The surface this binder covers is a small stretch of β-sheet on a phage-related protein from Hyphomicrobiales, together with the loops and short helix along its edges. Greasy side chains lie on the strands, with charged groups and exposed backbone around them. The binder, a 72-residue miniprotein, lays its second and third helices across this patch.

The target: MAATAGELRHKIDLQVRSLVDDGYGNEIAGPFETQATVRAKFHFLRGGEEVFAGRLAGKQPAIITVRQNAATRALTPSWRIVTSDGAEWNIRSIADPDGRRAWLEILAEKGVAT

The starting binder: SDEFLQSATPQEREDLDQILRHAEQFLREAREKGGPAAIRQAEEDLAFVKRFMAGLLRQIKERYEREKAAAQ

The two are predicted to dock like this:
């Protein structure tokens, strides 16, 4: 079981960029807009800075668990997650942990102040 | 067959590889310089990462099979 209801302690905004016209008939990325607000469980991954070789260097990774519903099933890595403290989390990968369409586990990262 | 692995996106492949290495290195450091609580946390992180990886691989395989069937 990926989570229990009591473990969904964090309130998060699920955001996707709007599309806007650049004035030349091209659609370009606009601002992020909240599509839904849901409860989530966070599992923060720990480690020293030198373990963050490559793309994860200087970032705080976490696996974020949400229940599946129409809003969360629409998530892709182009979306982002914003926590109540205003932190912005970039989505890396999204998986159904047991194939039962009840939960999603989201690998995400945020920047770490140096 | 493992042909479905070729359908993983480059980002999926890279993230699986990097996050696993991260968790394994954290465990190695906890065993070398940490105490029992640090080792326990590192073991929990590794177990979480492995379960996430298994879920992602299952999802990639299911996506591959659906796309293969729809193309026939």
């Amino acid at each position: 079981m990926a989570a229990t209801a009591g473990e969904l302690r964090h309130k998060i905004d699920l955001q996707v960029r709007s599309l806007v016209d650049d004035g030349y008939g091209n659609e370009i990325a606009g601002p992020f807009e909240t599509q839904a607000t849901v409860r989530a469980k966070f599992h923060f991954l720990r480690g020293g800075e030198e373990v963050f070789a490559g793309r994860l260097a200087g970032k705080q990774p976490a696996i974020i668990t949400v229940r599946q519903n129409a809003a969360t099933r629409a998530l892709t890595p182009s979306w982002r997650i914003v926590t109540s403290d205003g932190a912005e989390w970039n989505i890396r990968s999204i998986a159904d942990p047991d194939g039962r369409r009840a939960w999603l586990e989201i690998l995400a990262e945020k920047g770490v102040a140096t | 067959s493992d042909e479905f692995l070729q359908s993983a996106t480059p980002q999926e492949r890279e993230d699986l590889d990097q996050i696993l290495r991260h968790a394994e290195q954290f465990l190695r450091e906890a065993r070398e310089k940490g105490g029992p609580a640090a080792i326990r946390q590192a073991e929990e992180d590794l177990a979480f990462v492995k379960r996430f990886m298994a879920g992602l691989l299952r999802q990639i395989k299911e996506r591959y099979e659906r796309e293969k069937a729809a193309a026939q």

Nothing here was measured in a lab, and every structure and outcome is a computed prediction. Each mutant is built on the best design so far, the parent, and compared with it. All swaps are in the binder.

We begin with E to I at position 14, D to N at 45 and F to A at 52. In the parent, E14 pairs with target R55, D45 hydrogen bonds to target H43, and F52 rests among target I63, S93, A95, E105 and L107. The mutant ranks far worse, with no reliable placement on the target. Losing the ring probably leaves a hollow over the sheet, though the two lost charges may also matter.

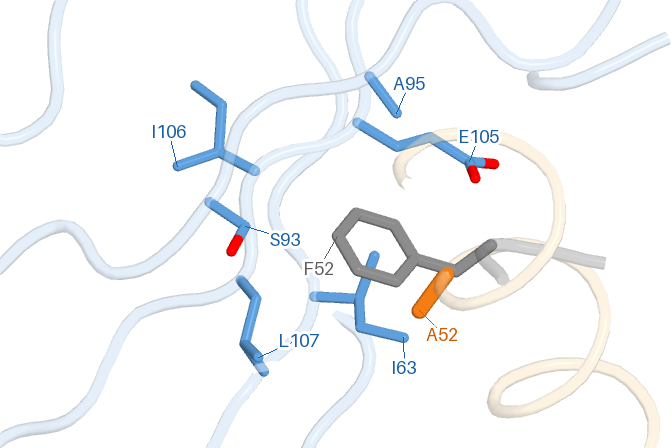
F to A at position 52, laid onto the parent's pose near target I63, A95 and L107, with the old side chain gray, the new one orange and target residues blue. Dashes in these pictures mark polar contacts in a single prediction; some don't hold up in repeat predictions, and the text doesn't count them.

Next come F to R at position 48, R to M at 51 and R to N at 58. F48 leans on target H43 and I63, R51 forms a salt bridge with target E105, and R58 hydrogen bonds to the backbone of target D96 and P97. Predicted affinity is far lower, and the pose is uncertain. Methionine cannot keep the salt bridge, and asparagine is probably too short to reach the loop.

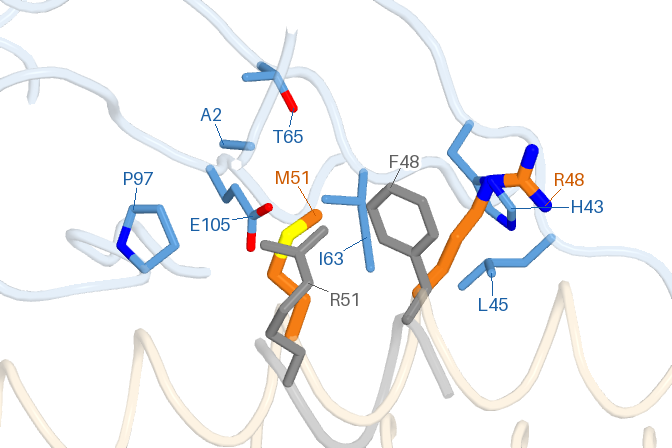
F to R at 48 and R to M at 51, laid onto the parent's pose near target H43, I63 and E105.

The third mutant pairs F to V at position 26, which lies against target R46, with F to W at 52, over the sheet. It is predicted to bind much more weakly. V26 touches target G47 instead, while W52 gains a hydrogen bond to the backbone of target E105 but loses A95. The larger ring may fit awkwardly, and valine offers the arginine no flat face.

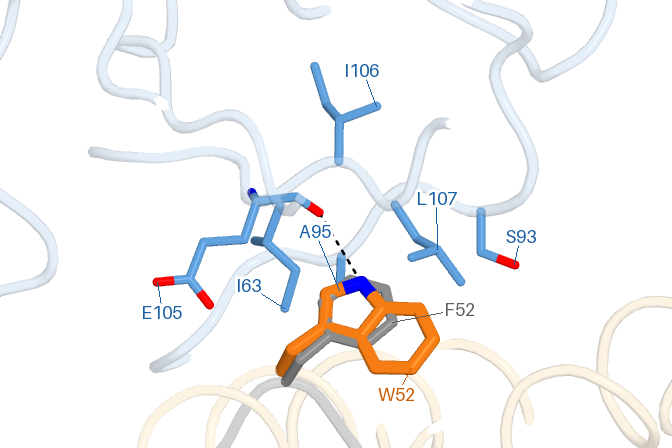
F to W at 52, with target I63, S93, A95, E105 and L107.

Now take E to K at position 14, E to M at 44 and F to M at 52. E44 has no steady partner, while E14 holds target R55 and F52 covers the sheet. Together they are predicted to weaken binding greatly, and no dependable pose emerges. Lysine may repel the arginine that glutamate attracted, and flexible methionine may be a poor substitute for a ring.

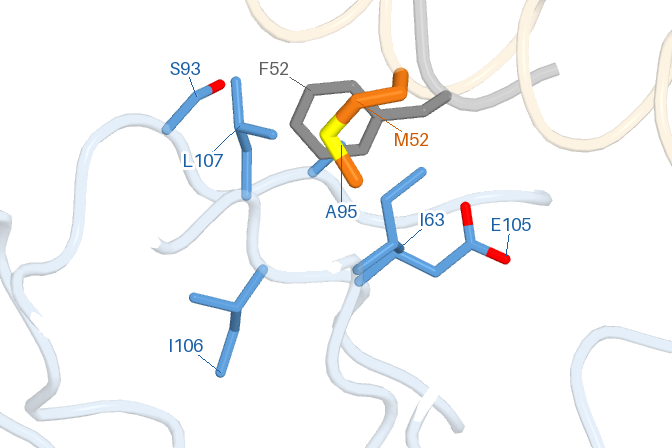
F to M at 52, with target I63, A95 and L107.

L to E at position 56 and R to Y at 58 change the residues touching target A95 and the target's D96 to D98 loop. This mutant ranks far worse and cannot be placed with confidence. A likely reason is that it adds a negative charge and removes a positive one beside an acidic loop.

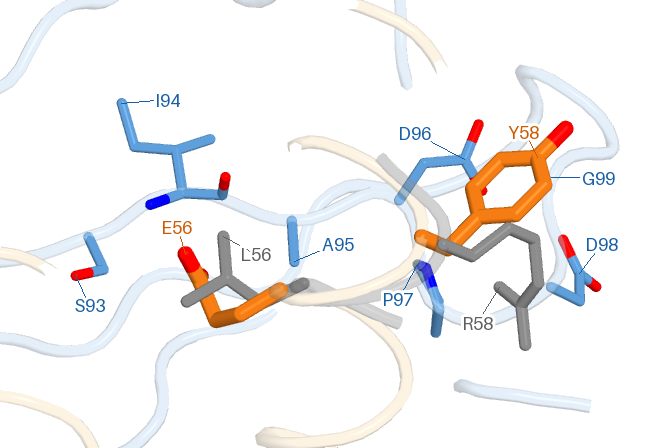
R to Y at 58 and L to E at 56, laid onto the parent's pose near target A95, D96, P97 and D98.

The following mutant has F to Y at position 52, R to K at 58 and Q to L at 59. Alongside the sheet contacts of F52, R58 and Q59 hydrogen bond to target backbone, the latter at I94. Predicted affinity falls a long way. The binder shifts, with Y52 meeting target L56, P61 and L107 and bonding to E109, while K58 and L59 only graze the target. Even conservative swaps can disturb a fit: the added hydroxyl may need a partner, and the backbone bonds are gone.

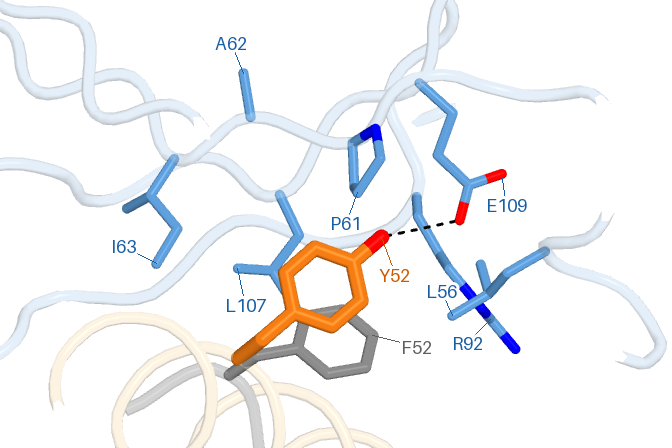
F to Y at 52, with the old binder laid onto the new pose, near target L56, P61, L107 and E109.

On helix 2, we try Q to N at position 11, Q to L at 25 and F to Y at 26. Q11 touches target R92 and bonds to its backbone, Q25 brushes target E50 and V51, and F26 lies against target R46. The mutant is predicted to bind more tightly and becomes the parent. N11 stays against R92, L25 skims V51, and Y26 covers G47 as well as R46. Binder E14 also gains a salt bridge to target R92. That pairing or the broader ring contact could explain the gain, but the swaps are not tested separately.

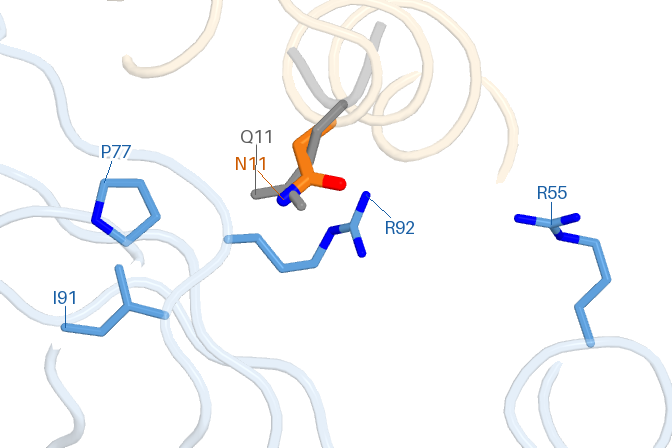
Q to N at 11, with target R55, I91 and R92.

Then come L to I at position 25, R to S at 51 and F to E at 52, replacing a light touch on target V51, the bridge to target E105 and the ring on the sheet. The result ranks far worse, without a trustworthy pose. Glutamate would put a charge on greasy ground near the acidic E105, just as the balancing arginine disappears.

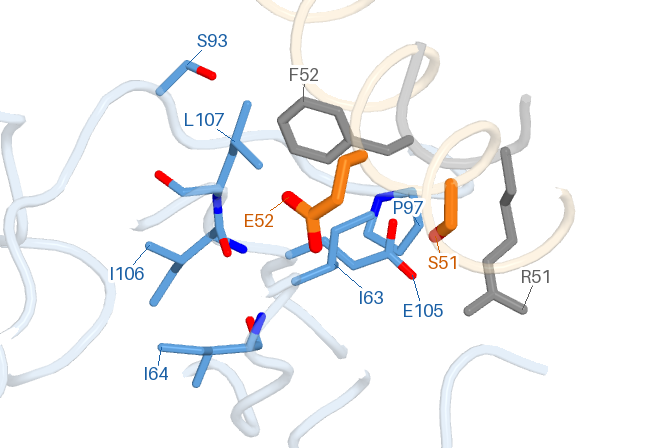
F to E at 52 and R to S at 51, laid onto the parent's pose near target I63, E105 and L107.

Another mutant carries D to Y at position 15, Y to I at 26 and R to P at 51. D15 pairs with target R92, bonds to S93 and touches L107. Y26 covers target R46 and G47, and R51 holds target E105. Binding is predicted to be far weaker, with no settled placement. Both salt bridges are forfeited, and proline probably distorts helix 3.

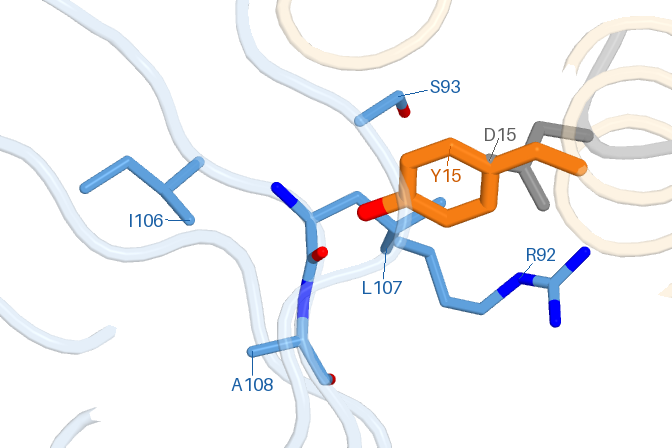
D to Y at 15, laid onto the parent's pose near target R92, S93 and L107.

K to I at position 33 changes a residue with no steady contact, and F to S at 52 changes the one over target I63, A95 and L107. Predicted affinity is much lower and the pose is unresolved. Serine is the likelier culprit, being too small and polar to cover that patch.

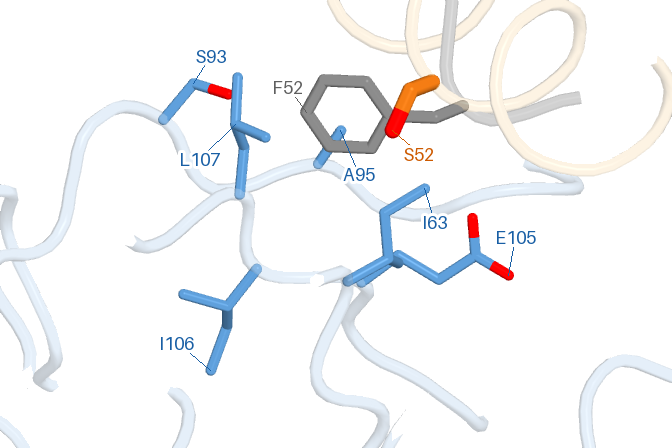
F to S at 52, with target I63, A95 and L107.

Two glutamates arrive next: Y to E at position 26, beside target R46 and G47, and V to E at 49, against target L45. The pair ranks far worse. The binder moves, so that its E26 bonds to target S93, its E49 barely reaches target L107, and its D45 loses target H43. A nearby arginine does not guarantee that an acid will help, and this edge seems to prefer uncharged surface.

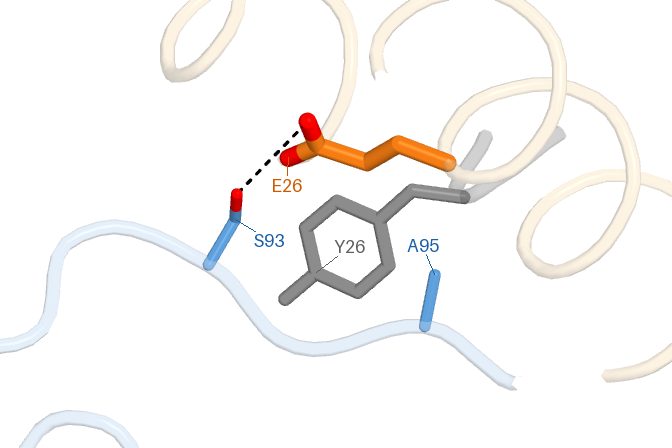
Y to E at 26, with the old binder laid onto the new pose, near target S93 and A95.

Consider N to W at position 11, R to W at 51 and F to H at 52, whose current partners are target R92, target E105 and the sheet. This mutant is predicted to bind more weakly. W11 still touches R92, W51 meets target M1, P97 and D98, and H52 hydrogen bonds to target S93 and E105 but leaves I63. The new contacts apparently do not repay the lost salt bridges, from position 51 to E105 and from binder E14 to R92.

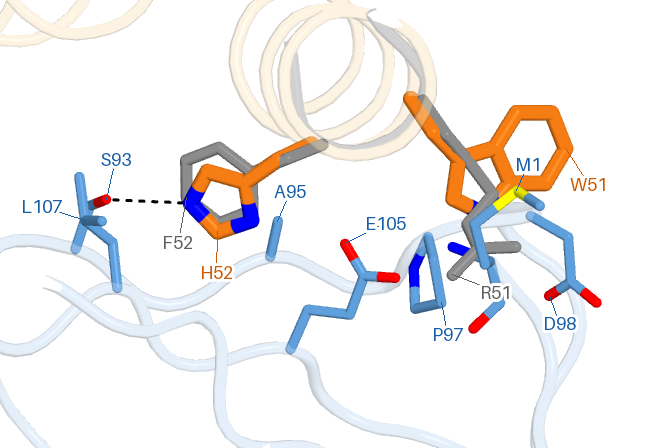
F to H at 52 and R to W at 51, with target M1, S93, P97 and E105.

The next set is D to E at position 2, H to Q at 22 and Q to K at 41. D2 has no steady contact, H22 now touches target V51 and R55, and Q41 lies against target R46. Predicted affinity is higher, so all three carry forward. E2 remains free, Q22 keeps V51, and the binder's new K41 hydrogen bonds to the backbone of target F44. That bond may secure the edge of the site, though it cannot be credited alone.

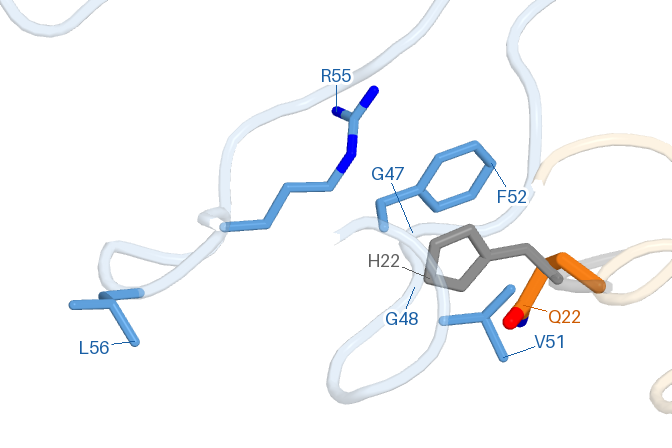
H to Q at 22, with target V51, F52 and R55.

A to E at position 38 alters a residue without a steady partner, while F to N at 48 removes a ring touching target K41, H43 and I63. The mutant ranks better and takes over as parent. E38 just grazes target R46, and N48 keeps H43. Elsewhere, binder E29 bonds to the backbone of target E49 and binder K33 pairs with its side chain, although binder R51 ends up near the like-charged target K41. Perhaps the smaller residue lets the helices settle differently.

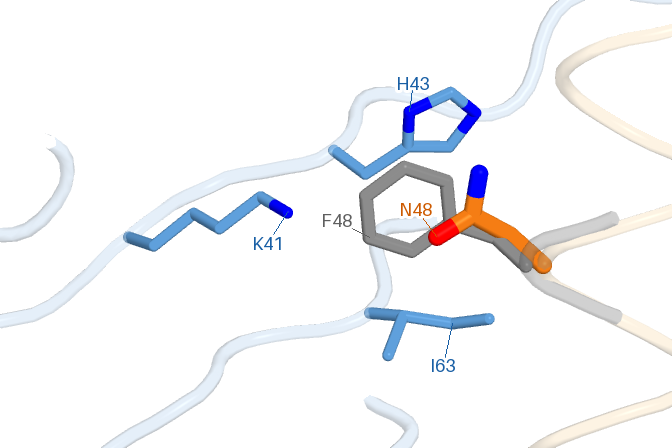
F to N at 48, with target K41, H43 and I63.

From here we try K to L at position 33, F to H at 52 and L to E at 56. K33 holds target E49, F52 touches target S93, A95, E105 and L107, and L56 rests on target A95. These swaps are predicted to weaken binding. H52 again bonds to S93 and E105, and E56 bonds to S93, but L33 has no partner and binder N11 leaves target R92. The added hydrogen bonds seem a poor trade for greasy contact and a salt bridge.

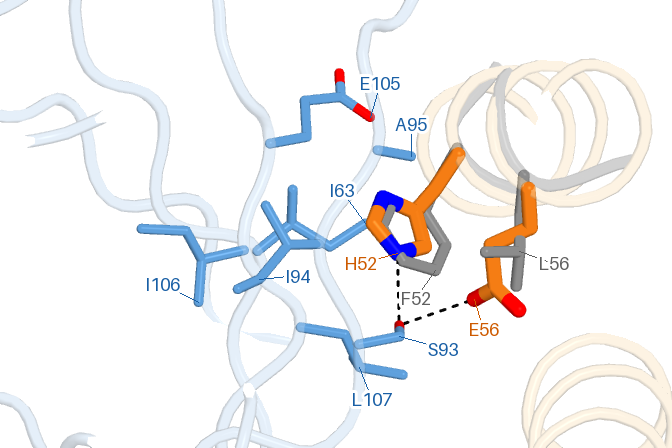
F to H at 52 and L to E at 56, with target S93, A95 and E105.

Along helix 3 come D to Y at position 45, F to V at 52 and R to V at 58. D45 bonds to target H43 and the backbone of R46, F52 covers the sheet, and R58 grips the acidic loop. The mutant ranks far worse, and its position on the target is uncertain. Valine probably lacks the reach for either job, and it is poor at forming helices.

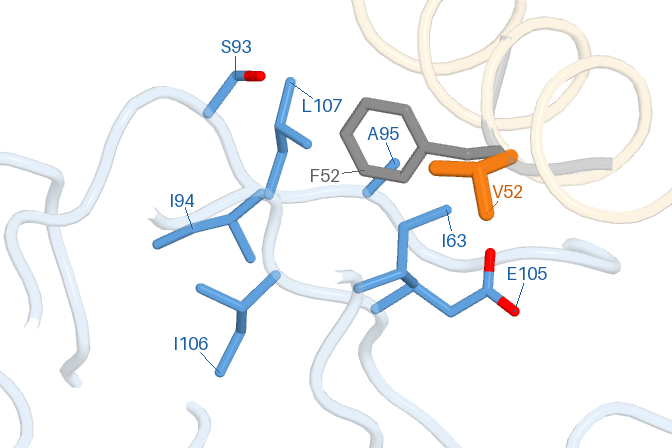
F to V at 52, laid onto the parent's pose near target S93, A95 and L107.

D to Y at position 45 also appears with V to M at 49. Both old residues touch target L45, and D45 has its bonds to H43 and R46. Predicted affinity drops sharply. Y45 keeps the backbone bond but loses H43, while M49 extends to target I63. Binder I19 leaves target L107 and binder Y26 leaves G47, suggesting that the extra bulk unseats helix 2.

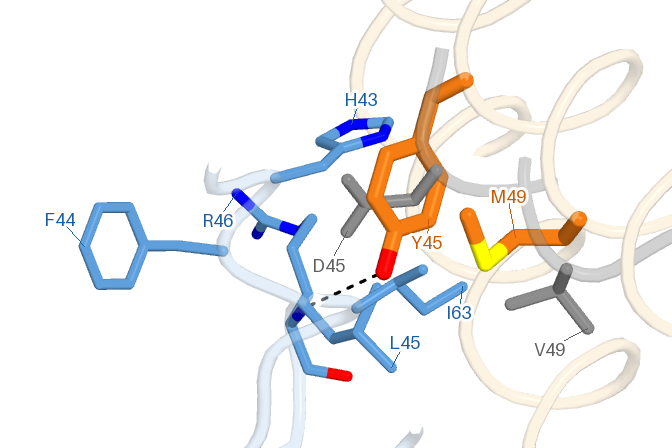
D to Y at 45 and V to M at 49, with target H43, L45, R46 and I63.

Another mutant combines R to H at position 51, which touches target P97 and pairs with E105, and F to M at 52, over the sheet. It is predicted to bind more weakly. H51 hydrogen bonds to target E105 and the backbone of M1. M52 reaches target I63 and I106 but gives up S93 and A95, and binder N11 loses target R92. A hydrogen bond may not replace the charge pairing, nor methionine the ring.

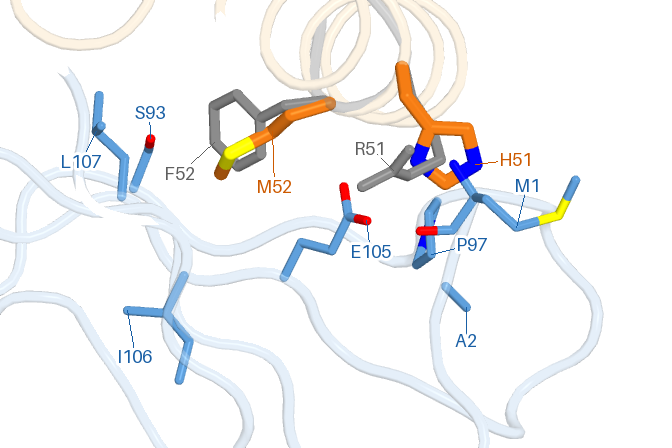
F to M at 52 and R to H at 51, with target M1, P97, E105 and L107.

The best design is therefore the one that gained E38 and N48, on top of N11, L25, Y26, E2, Q22 and K41. It ranks far better than the start, and its interface is predicted with confidence.

The final binder: SEEFLQSATPNEREDLDQILRQAELYLREAREKGGPAEIRKAEEDLANVKRFMAGLLRQIKERYEREKAAAQ

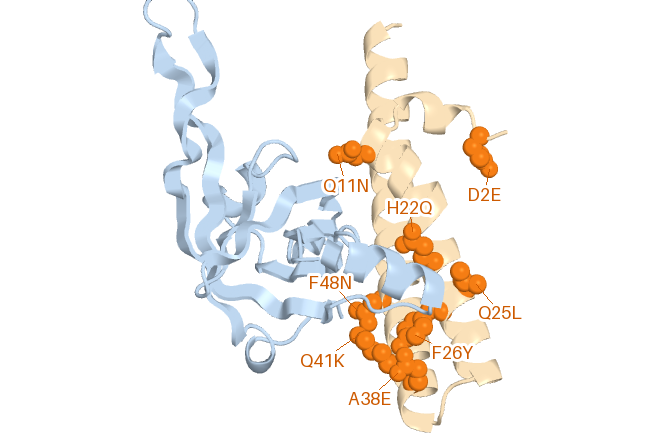
The whole final complex, with the target pale blue, the binder pale orange and side chains that differ from the start as orange spheres.

What does this target want? The predictions favor phenylalanine at binder position 52, over target S93, A95, E105 and L107, with modest greasy residues nearby at 19, 49 and 56. Every mutant that replaces F52 ranks lower, although each carries other swaps too. A ring suits position 26, against target R46 and G47, but position 48 does well with a small polar residue.

Around that center, the predictions favor acids at binder positions 14 and 15 for target R92, aspartate at 45 for H43, arginine at 51 for E105, and lysine at 33 for E49. Exposed target backbone is met by N11, E29, K41, R58 and Q59 of the binder. They argue against acids at 26, 49, 52 or 56, extra bulk at 45 and 49, and giving up either arginine at 51 or 58.